Biochemist: The target is a cupin domain-containing protein from Paenibacillus, possibly just one domain of it. The site spans a helical stretch and neighbouring strands and loops, and our binder is a nanobody.

The target sequence is MTSHQTVPNERIVILNRYAEREWITVFPGEDVSIRVKGEDVNGEYTFLDLVEGPGKGTFIHYHEESDEIIHIIEGVAHIHLNGKEFDAVAGDIIVIPRGVAHGFINLTDSRLCMSIMYTPSGLENMFSDVIGKSKEEVVELVTTKYKTFIVGPLNNN

The starting nanobody is QVQLQESGGGLVQAGSSLRLACAATGSIISDYFMGWYRQAPGKQRGMVAIIISDDTTVYADSVKGRFTISRDNAKNTVYLQMNSLKPEDTATYYCHALDLDPDGWSLTGSVYWGQGTQVTVSS

Modelled complex:
């Protein structure tokens, strides 16, 4: 079998069973499960699940090279998107084009569960890469390797 | 409370140089991630250059080799030296100061923006 050719029998059907998800704790209250790795789909996309405990979320940031599609599975996400704020609930889909500043936070007392697609892939590796790193190392890493730019805190306005 | 004041913008011909300065008051800039962002009309604000640590700087691909970010801690000032300017560099340039709290991803910190300085590069 040659890795150079994309013959049908060298591409596998991927079944990632929900009940058999493997979790990485990025920091307390934030867990990630990689459901489809970019390396298995020629770098075209990735799927992951993200669980945010109460008060957890992201800084305001943007991704230069990938679109982000968020599907809310459980709970309520308070979304910051391009200077506006709104809530997204289970069943909602948010499409965030590359270059668009955004962030989210769980302001509730229950968990927030999301499915996230990035296309093209690559950003799925960022979650494990930042574990255990200093603040300066995280900023350098996400900026240089992942073209992801943190532009502000989420809500200390 | 940090306050950021940009200066050094203007109208220049393609191929020219400009030096932007961002003077900070109210805190010591050496404790912040300092950077320059730019925004052209109808476009998103995008990173130009960031000082991440004492000796680490990051540049947008479009300005690499032409622009240099630096800081003078004694003057509490960050600079952007812009050489070989192109019409596509035309934008409002903003100084940016970012402090993320040390407990990692607690989502807290401080952000300050300057008022912006216009750079216009004619062809």
């Amino acid at each position: 079998m040659t890795s150079h050719q994309t013959v049908p029998n060298e591409r596998i059907v991927i079944l990632n069973r929900y009940a058999e998800r493997e979790w990485i704790t990025v920091f307390p209250g934030e867990d990630v499960s990689i459901r489809v790795k970019g390396e298995d789909v020629n770098g075209e996309y990735t799927f992951l699940d993200l669980v945010e405990g109460p008060g957890k979320g992201t800084f305001i940031h943007y991704h230069e090279e990938s679109d982000e599609i968020i599907h809310i599975i459980e709970g309520v996400a308070h979304i910051h998107l391009n200077g506006k704020e709104f809530d997204a609930v289970a069943g909602d889909i948010i499409v965030i084009p590359r270059g668009v500043a955004h962030g989210f936070i769980n302001l509730t007392d229950s968990r927030l569960c999301m499915s996230i697609m990035y296309t093209p892939s690559g950003l799925e590796n960022m979650f494990s890469d930042v574990i255990g790193k200093s603040k300066e190392e995280v900023v350098e890493l996400v900026t240089t390797k992942y073209k992801t730019f943190i532009v502000g805190p989420l809500n200390n306005n | 409370q940090v306050q950021l004041q940009e200066s050094g913008g203007g109208l220049v011909q393609a191929g020219s140089s400009l030096r932007l300065a961002c003077a900070a008051t109210g805190s010591i800039i050496s404790d912040y991630f300092m950077g320059w962002y730019r925004q052209a009309p109808g476009k998103q604000r995008g990173m130009v250059a960031i000082i991440i640590s004492d000796d680490t700087t990051v540049y947008a691909d479009s300005v690499k080799g032409r622009f240099t970010i630096s800081r003078d801690n004694a003057k509490n000032t960050v600079y952007l030296q812009m050489n070989s300017l192109k019409p596509e560099d035309t934008a409002t340039y903003y100084c940016h100061a970012l402090d993320l709290d040390p407990d990692g991803w607690s989502l807290t910190g401080s952000v300050y923006w300057g008022q912006g300085t216009q750079v216009t590069v004619s062809s």

Structural biologist: Numbering is sequential along each chain, with no antibody scheme. All structures and binding effects here are predictions, and experiments might disagree. Each trial is compared with the working design, the best so far.

Biochemist: Can you tell me whether F33V, W105H, L107T and V111M damage the interface?

Structural biologist: Yes, predicted binding suffers. The binder's Phe33 spans the target's Lys135, Glu136 and Val139, but valine reaches only Val139. Thr107 keeps leucine's backbone hydrogen bond to target Leu154 but loses Phe59 and Ile105. His105 and Met111 keep their partners. Reduced nonpolar cover probably explains it.

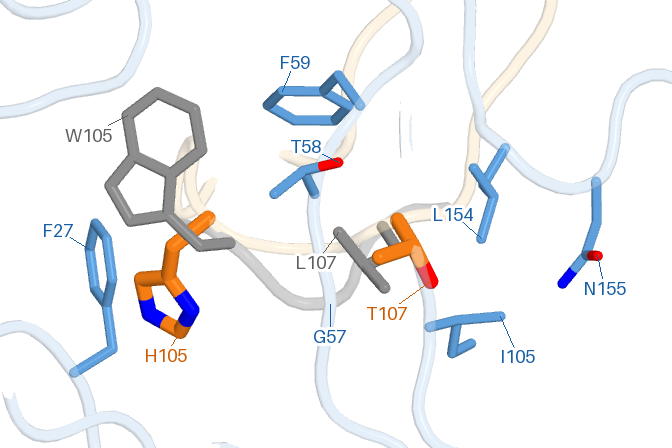
L107T and W105H near target Phe27, Phe59 and Leu154, with old side chains gray, new ones orange and target residues blue. Only one of the repeated predictions is pictured each time, with dashes for its possible hydrogen bonds; the text goes by what most predictions agree on, which may be fewer bonds.

Biochemist: Do I52V, V58I, L98Q and G104N make the binder stickier?

Structural biologist: No, far less sticky in the model, which cannot place it reliably. The binder's Ile52 and Val58 normally lean on the target helix around Thr143, and Leu98 on Ile150. Polar glutamine may suit that last spot poorly.

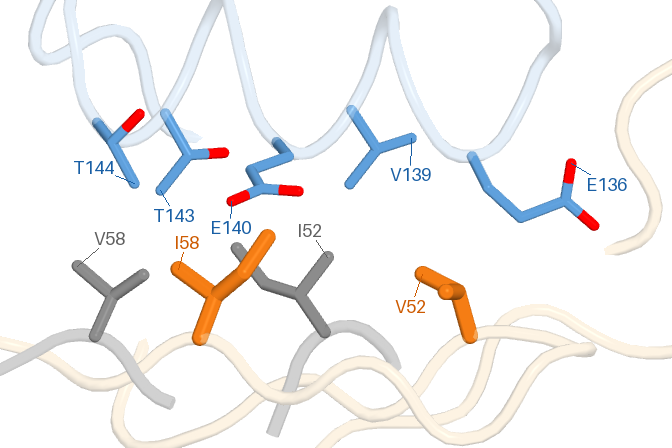
V58I and I52V beside target Glu140, Thr143 and Thr144.

Biochemist: In which direction do I52E and L100M push binding?

Structural biologist: Sharply downward, by prediction. Glu52 puts negative charge beside the target's Glu140, where isoleucine sat uncharged, so repulsion is a likely cause. Met100 keeps target Phe59 but loses Ile150.

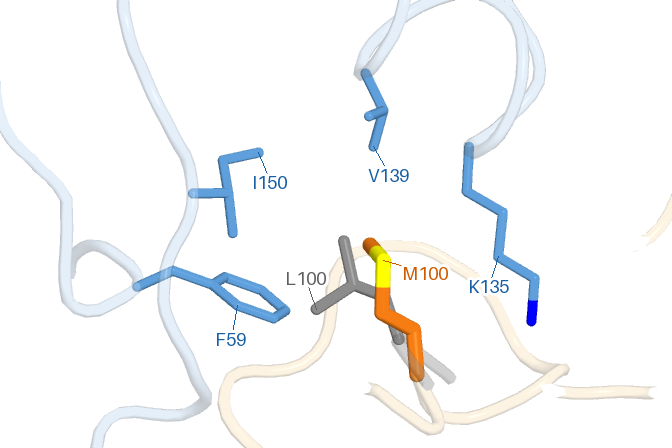
L100M among target Phe59, Lys135, Val139 and Ile150.

Biochemist: Which way does binding move with F33Y, L100F and L107Y?

Structural biologist: Far downward, as modelled. Tyr33 and Tyr107 gain hydrogen bonds to target Thr143 and Gly55, but positions 100 and 107 lose backbone bonds to target Lys135 and Leu154. The larger rings may displace the binder's CDR3 loop.

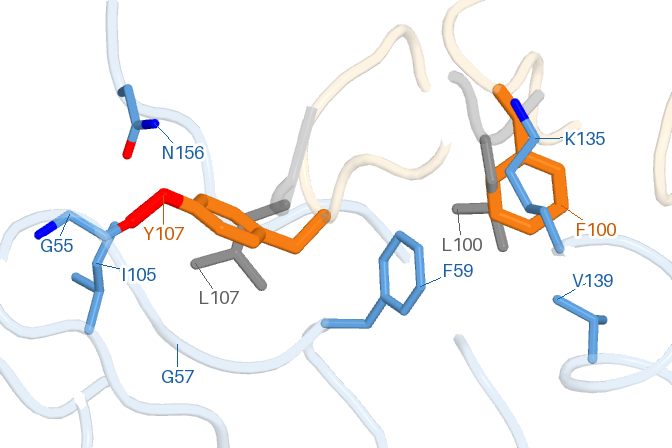
L107Y and L100F near target Gly55, Phe59 and Lys135.

Biochemist: Tighter or looser after F33H, D101Y, G104T and G109V?

Structural biologist: Looser, the prediction says. His33 retains only target Val139, while Tyr101 and Thr104 stay peripheral. Val109 gains target Phe59, but the binder shifts and its His96 loses a hydrogen bond to the target's Val151 backbone.

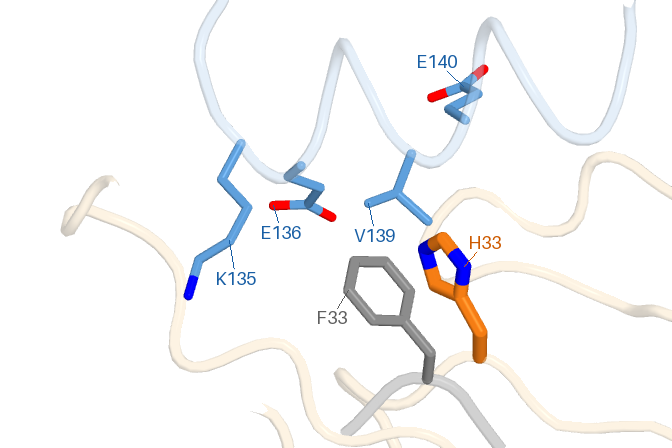
F33H facing target Lys135, Glu136 and Val139.

Biochemist: Comment on whether F33P and G109D favour binding.

Structural biologist: They are predicted to disfavour it. Asp109 forms a salt bridge with target Lys135, but Pro33 touches only Val139, and the binder shifts, moving its His96 from target Val151 to Ile150. The new charge pair apparently cannot compensate.

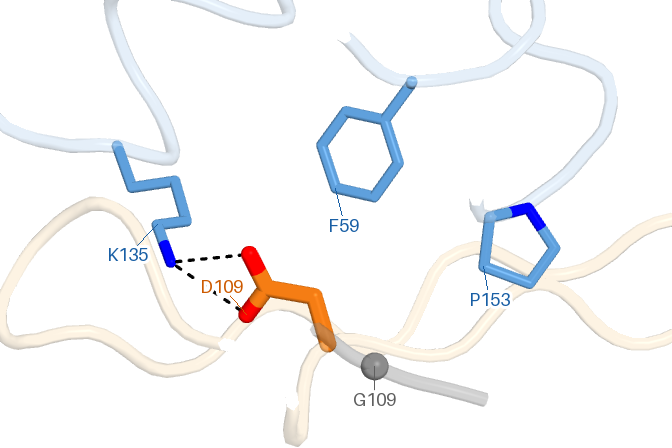
G109D near target Phe59, Lys135 and Pro153.

Biochemist: Do D99E, L107I, G109R and S110E harm the interface?

Structural biologist: Yes, predicted binding suffers badly, with no dependable placement. The mutations alter the binder's Asp99, paired with target Lys135, and Leu107, nestled by Phe59, and add charges near target Pro153. No single culprit can be identified.

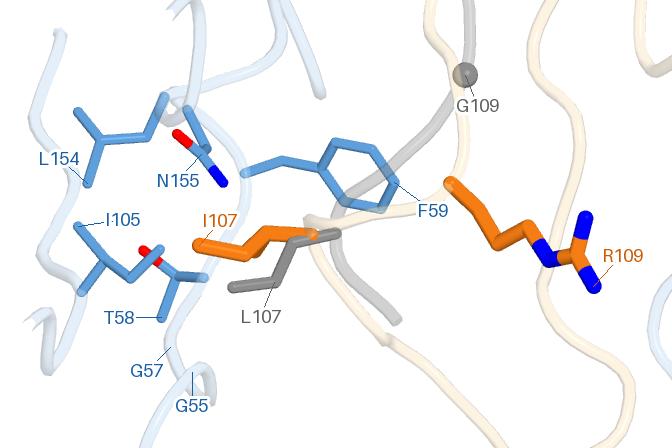
L107I and G109R near target Thr58, Phe59 and Leu154.

Biochemist: Is it stickier with I52N, L98S, L100F and W105E?

Structural biologist: No, much less sticky by prediction, and its position is uncertain. Polar residues replace the binder's Ile52, Leu98 and Trp105, which covered target Thr143, Ile150 and Phe27 respectively. That plausibly removes too much hydrophobic surface.

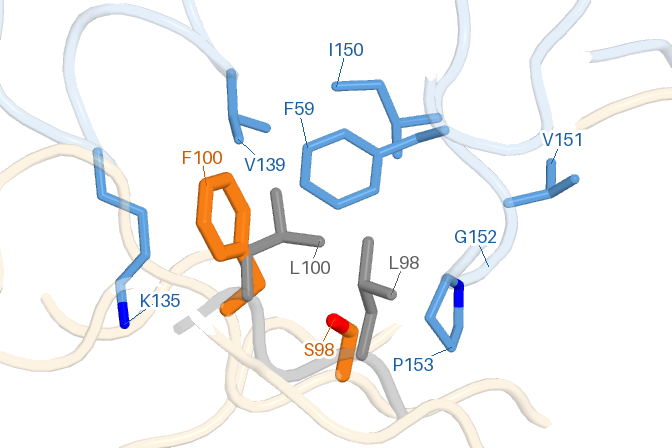
L100F and L98S, overlaid on the working design's pose, near target Phe59 and Ile150.

Biochemist: Where do F33V, W105L and T108L push binding?

Structural biologist: Steeply downward in the model, which finds no convincing arrangement. The binder gives up the rings facing the target helix and Phe27, while leucine replaces its marginal Thr108 near target Pro153. Their separate effects are unresolved.

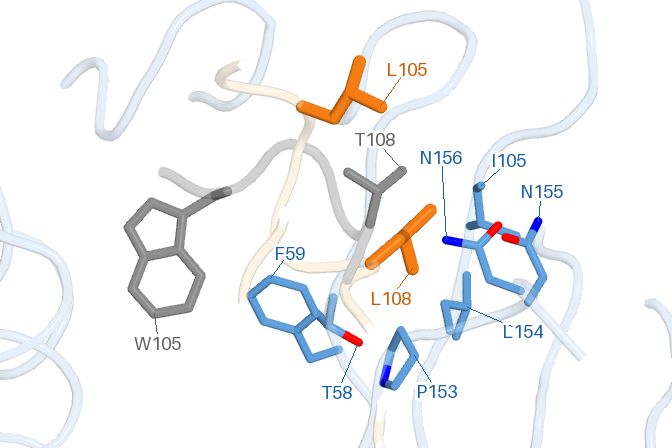
W105L and T108L, overlaid on the working design's pose, near target Phe59 and Pro153.

Biochemist: Which direction does binding take with F33K and V58D?

Structural biologist: Far downward, computationally, without a trustworthy pose. Both put charges where nonpolar binder residues meet the target helix, at Val139 and at Thr143 and Thr144. Burying those charges is probably costly.

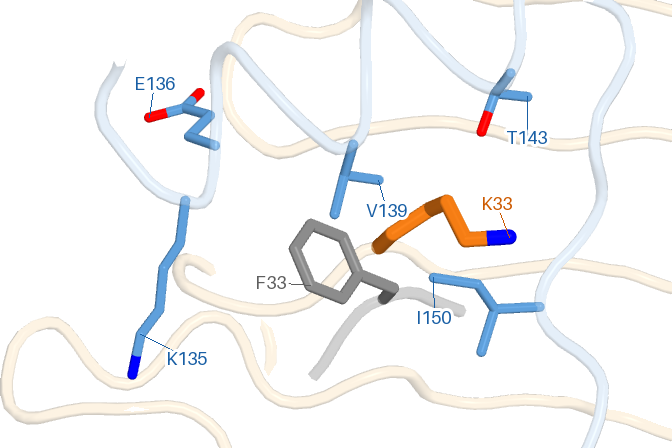
F33K near target Lys135, Glu136 and Val139.

Biochemist: Tighter or looser with F33I, T108L and V111I?

Structural biologist: Much looser, as predicted. Ile33 loses target Lys135, Leu108 hardly engages, and Ile111 keeps target Gly152 and Pro153. The binder shifts, parting its His96 from target Val151 and its Val58 from Thr143, and new hydrogen bonds elsewhere seem not to compensate.

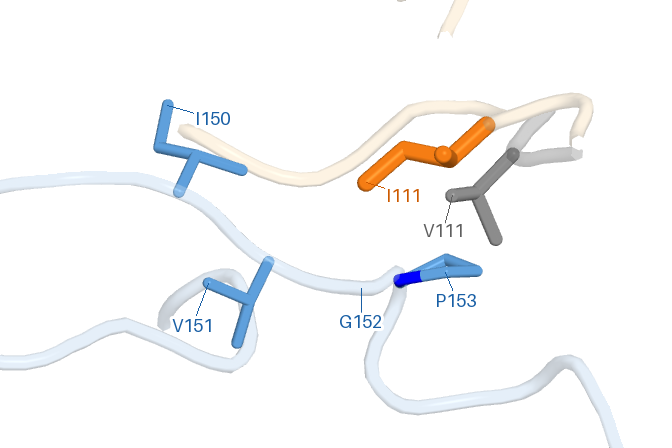
V111I beside target Val151, Gly152 and Pro153.

Biochemist: Do F33R, L107V and V111I favour or disfavour binding?

Structural biologist: They strongly disfavour it in the prediction, leaving the docking unresolved. Arginine brings positive charge to the spot by target Lys135 and Val139, and valine shortens the side chain against target Phe59. Either could contribute.

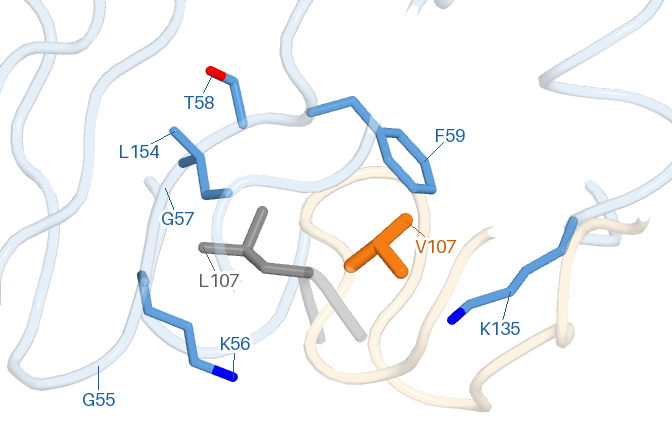
L107V near target Gly57, Phe59 and Leu154.

Biochemist: Can you tell me whether F33W and D55R damage the interface?

Structural biologist: No, predicted binding benefits, and both enter the working design. Trp33 keeps a ring against target Glu136 and Val139, though it loses Lys135. Position 55 makes no lasting contact either way, but positive charge might suit the helix's glutamates from a distance. The binder's Asp99 loses its salt bridge, so that appears dispensable.

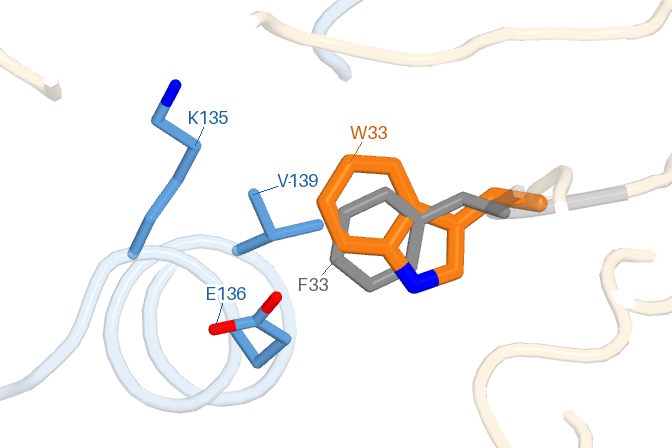
F33W against target Lys135, Glu136 and Val139.

Biochemist: Do W33F, W105L and L107G make it stickier?

Structural biologist: Yes, stickier in the model, and all are carried forward. Phe33 regains target Lys135. Position 105 leaves target Phe27 for Val138 and Val142, good nonpolar partners for leucine. Gly107 gives up leucine's close contacts and the backbone bonds, but its flexibility may permit that move. W105L appeared in an earlier losing set, so context seems to matter.

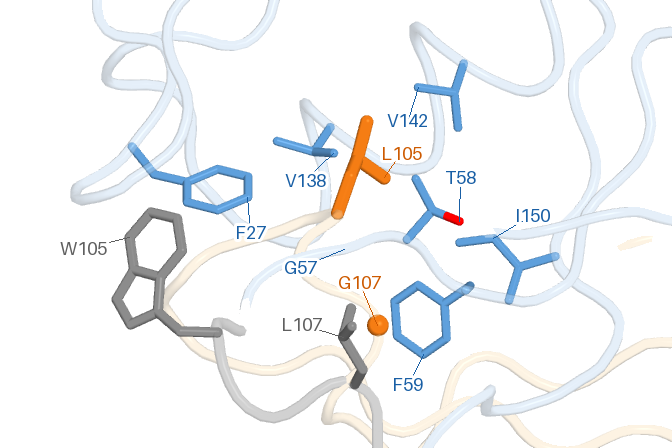
L107G and W105L with target Phe27, Phe59, Val138 and Val142.

Biochemist: In which direction do S53N, D99K, D101G and T108K push binding?

Structural biologist: Upward, by prediction, and these join the working design. Asn53 hydrogen-bonds to target Glu136, which serine only grazed. Lys99, Gly101 and Lys108 make little contact, but the binder's Asp103 now pairs with target Lys56. Either new polar link could help.

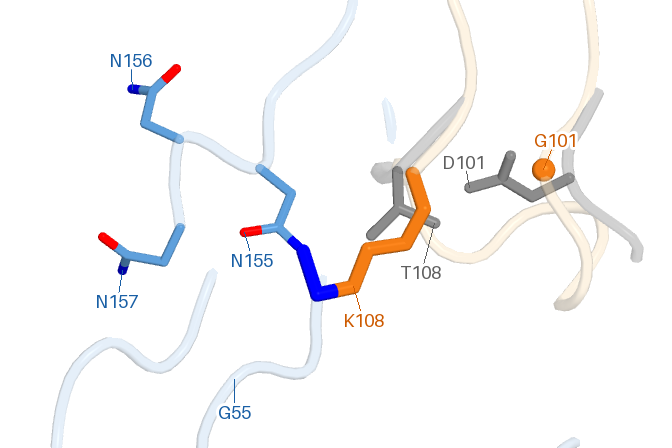
T108K and D101G with target Gly55, Asn155 and Asn156.

Biochemist: Which way does binding move with F33Y, H96Y, G107A and G109S?

Structural biologist: Sharply downward, as computed. Tyr96 keeps histidine's hydrogen bond to the target's Ile150 backbone, but Tyr33 loses target Lys135 and the binder's Asn53 releases Glu136. Ala107 and Ser109 remain marginal, and replacing the glycines may restrict the loop.

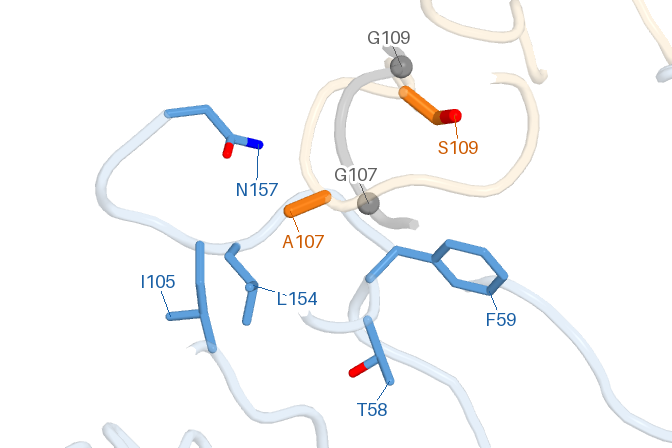
G107A and G109S near target Phe59, Ile105 and Leu154.

Biochemist: Tighter or looser after I50T, S106T and G109A?

Structural biologist: Looser, in the prediction. The binder's Ile50 bridged target Thr143 and Phe149, and the smaller, polar threonine holds neither. Thr106 and Ala109 gain target Phe27 and Phe59, but the salt bridge to target Lys56 disappears.

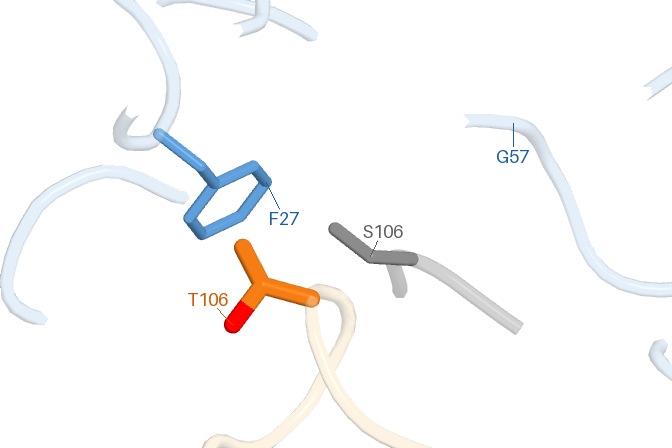
S106T near target Phe27 and Gly57.

Biochemist: Which design comes out best?

Structural biologist: The one carrying S53N, D55R, D99K, D101G, W105L, L107G and T108K, with Phe33 restored. It is predicted to bind far better than the start, with a confidently modelled interface.

Its sequence is QVQLQESGGGLVQAGSSLRLACAATGSIISDYFMGWYRQAPGKQRGMVAIIINDRTTVYADSVKGRFTISRDNAKNTVYLQMNSLKPEDTATYYCHALKLGPDGLSGKGSVYWGQGTQVTVSS

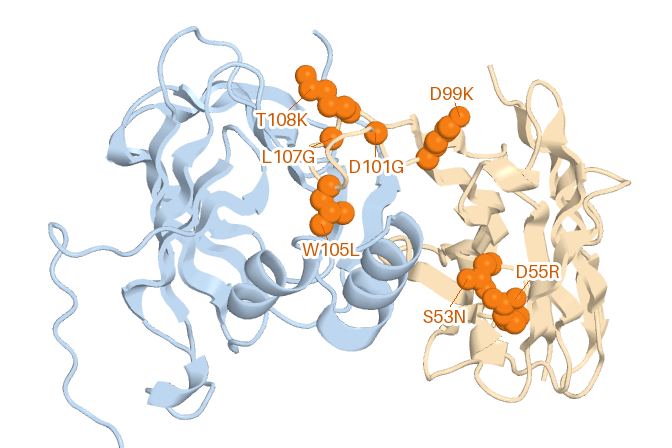
The final complex, with the target pale blue, the binder pale orange and side chains differing from the start as orange spheres.

Biochemist: What does this target want from a binder?

Structural biologist: The predictions favour broad nonpolar cover. Against the target's helical stretch, that means phenylalanine or tryptophan at binder position 33, aliphatic side chains at 50, 52 and 58, and Leu105 reaching target Val130 and Val138. The binder's Leu98, Leu100 and Val111 gather around target Phe59.

Polar links complete it: binder Asn53 to target Glu136, Asp103 to Lys56, and Met47, His96 and Trp113 to Tyr62, Ile150 and Val151 respectively. Glycines at binder positions 107 and 109 seem to suit the loop.

The predictions discourage small or charged residues at 33, acids at 52 or 58, and polar replacements at 50 or 98. Since mutations always came in groups, each individual preference remains an inference.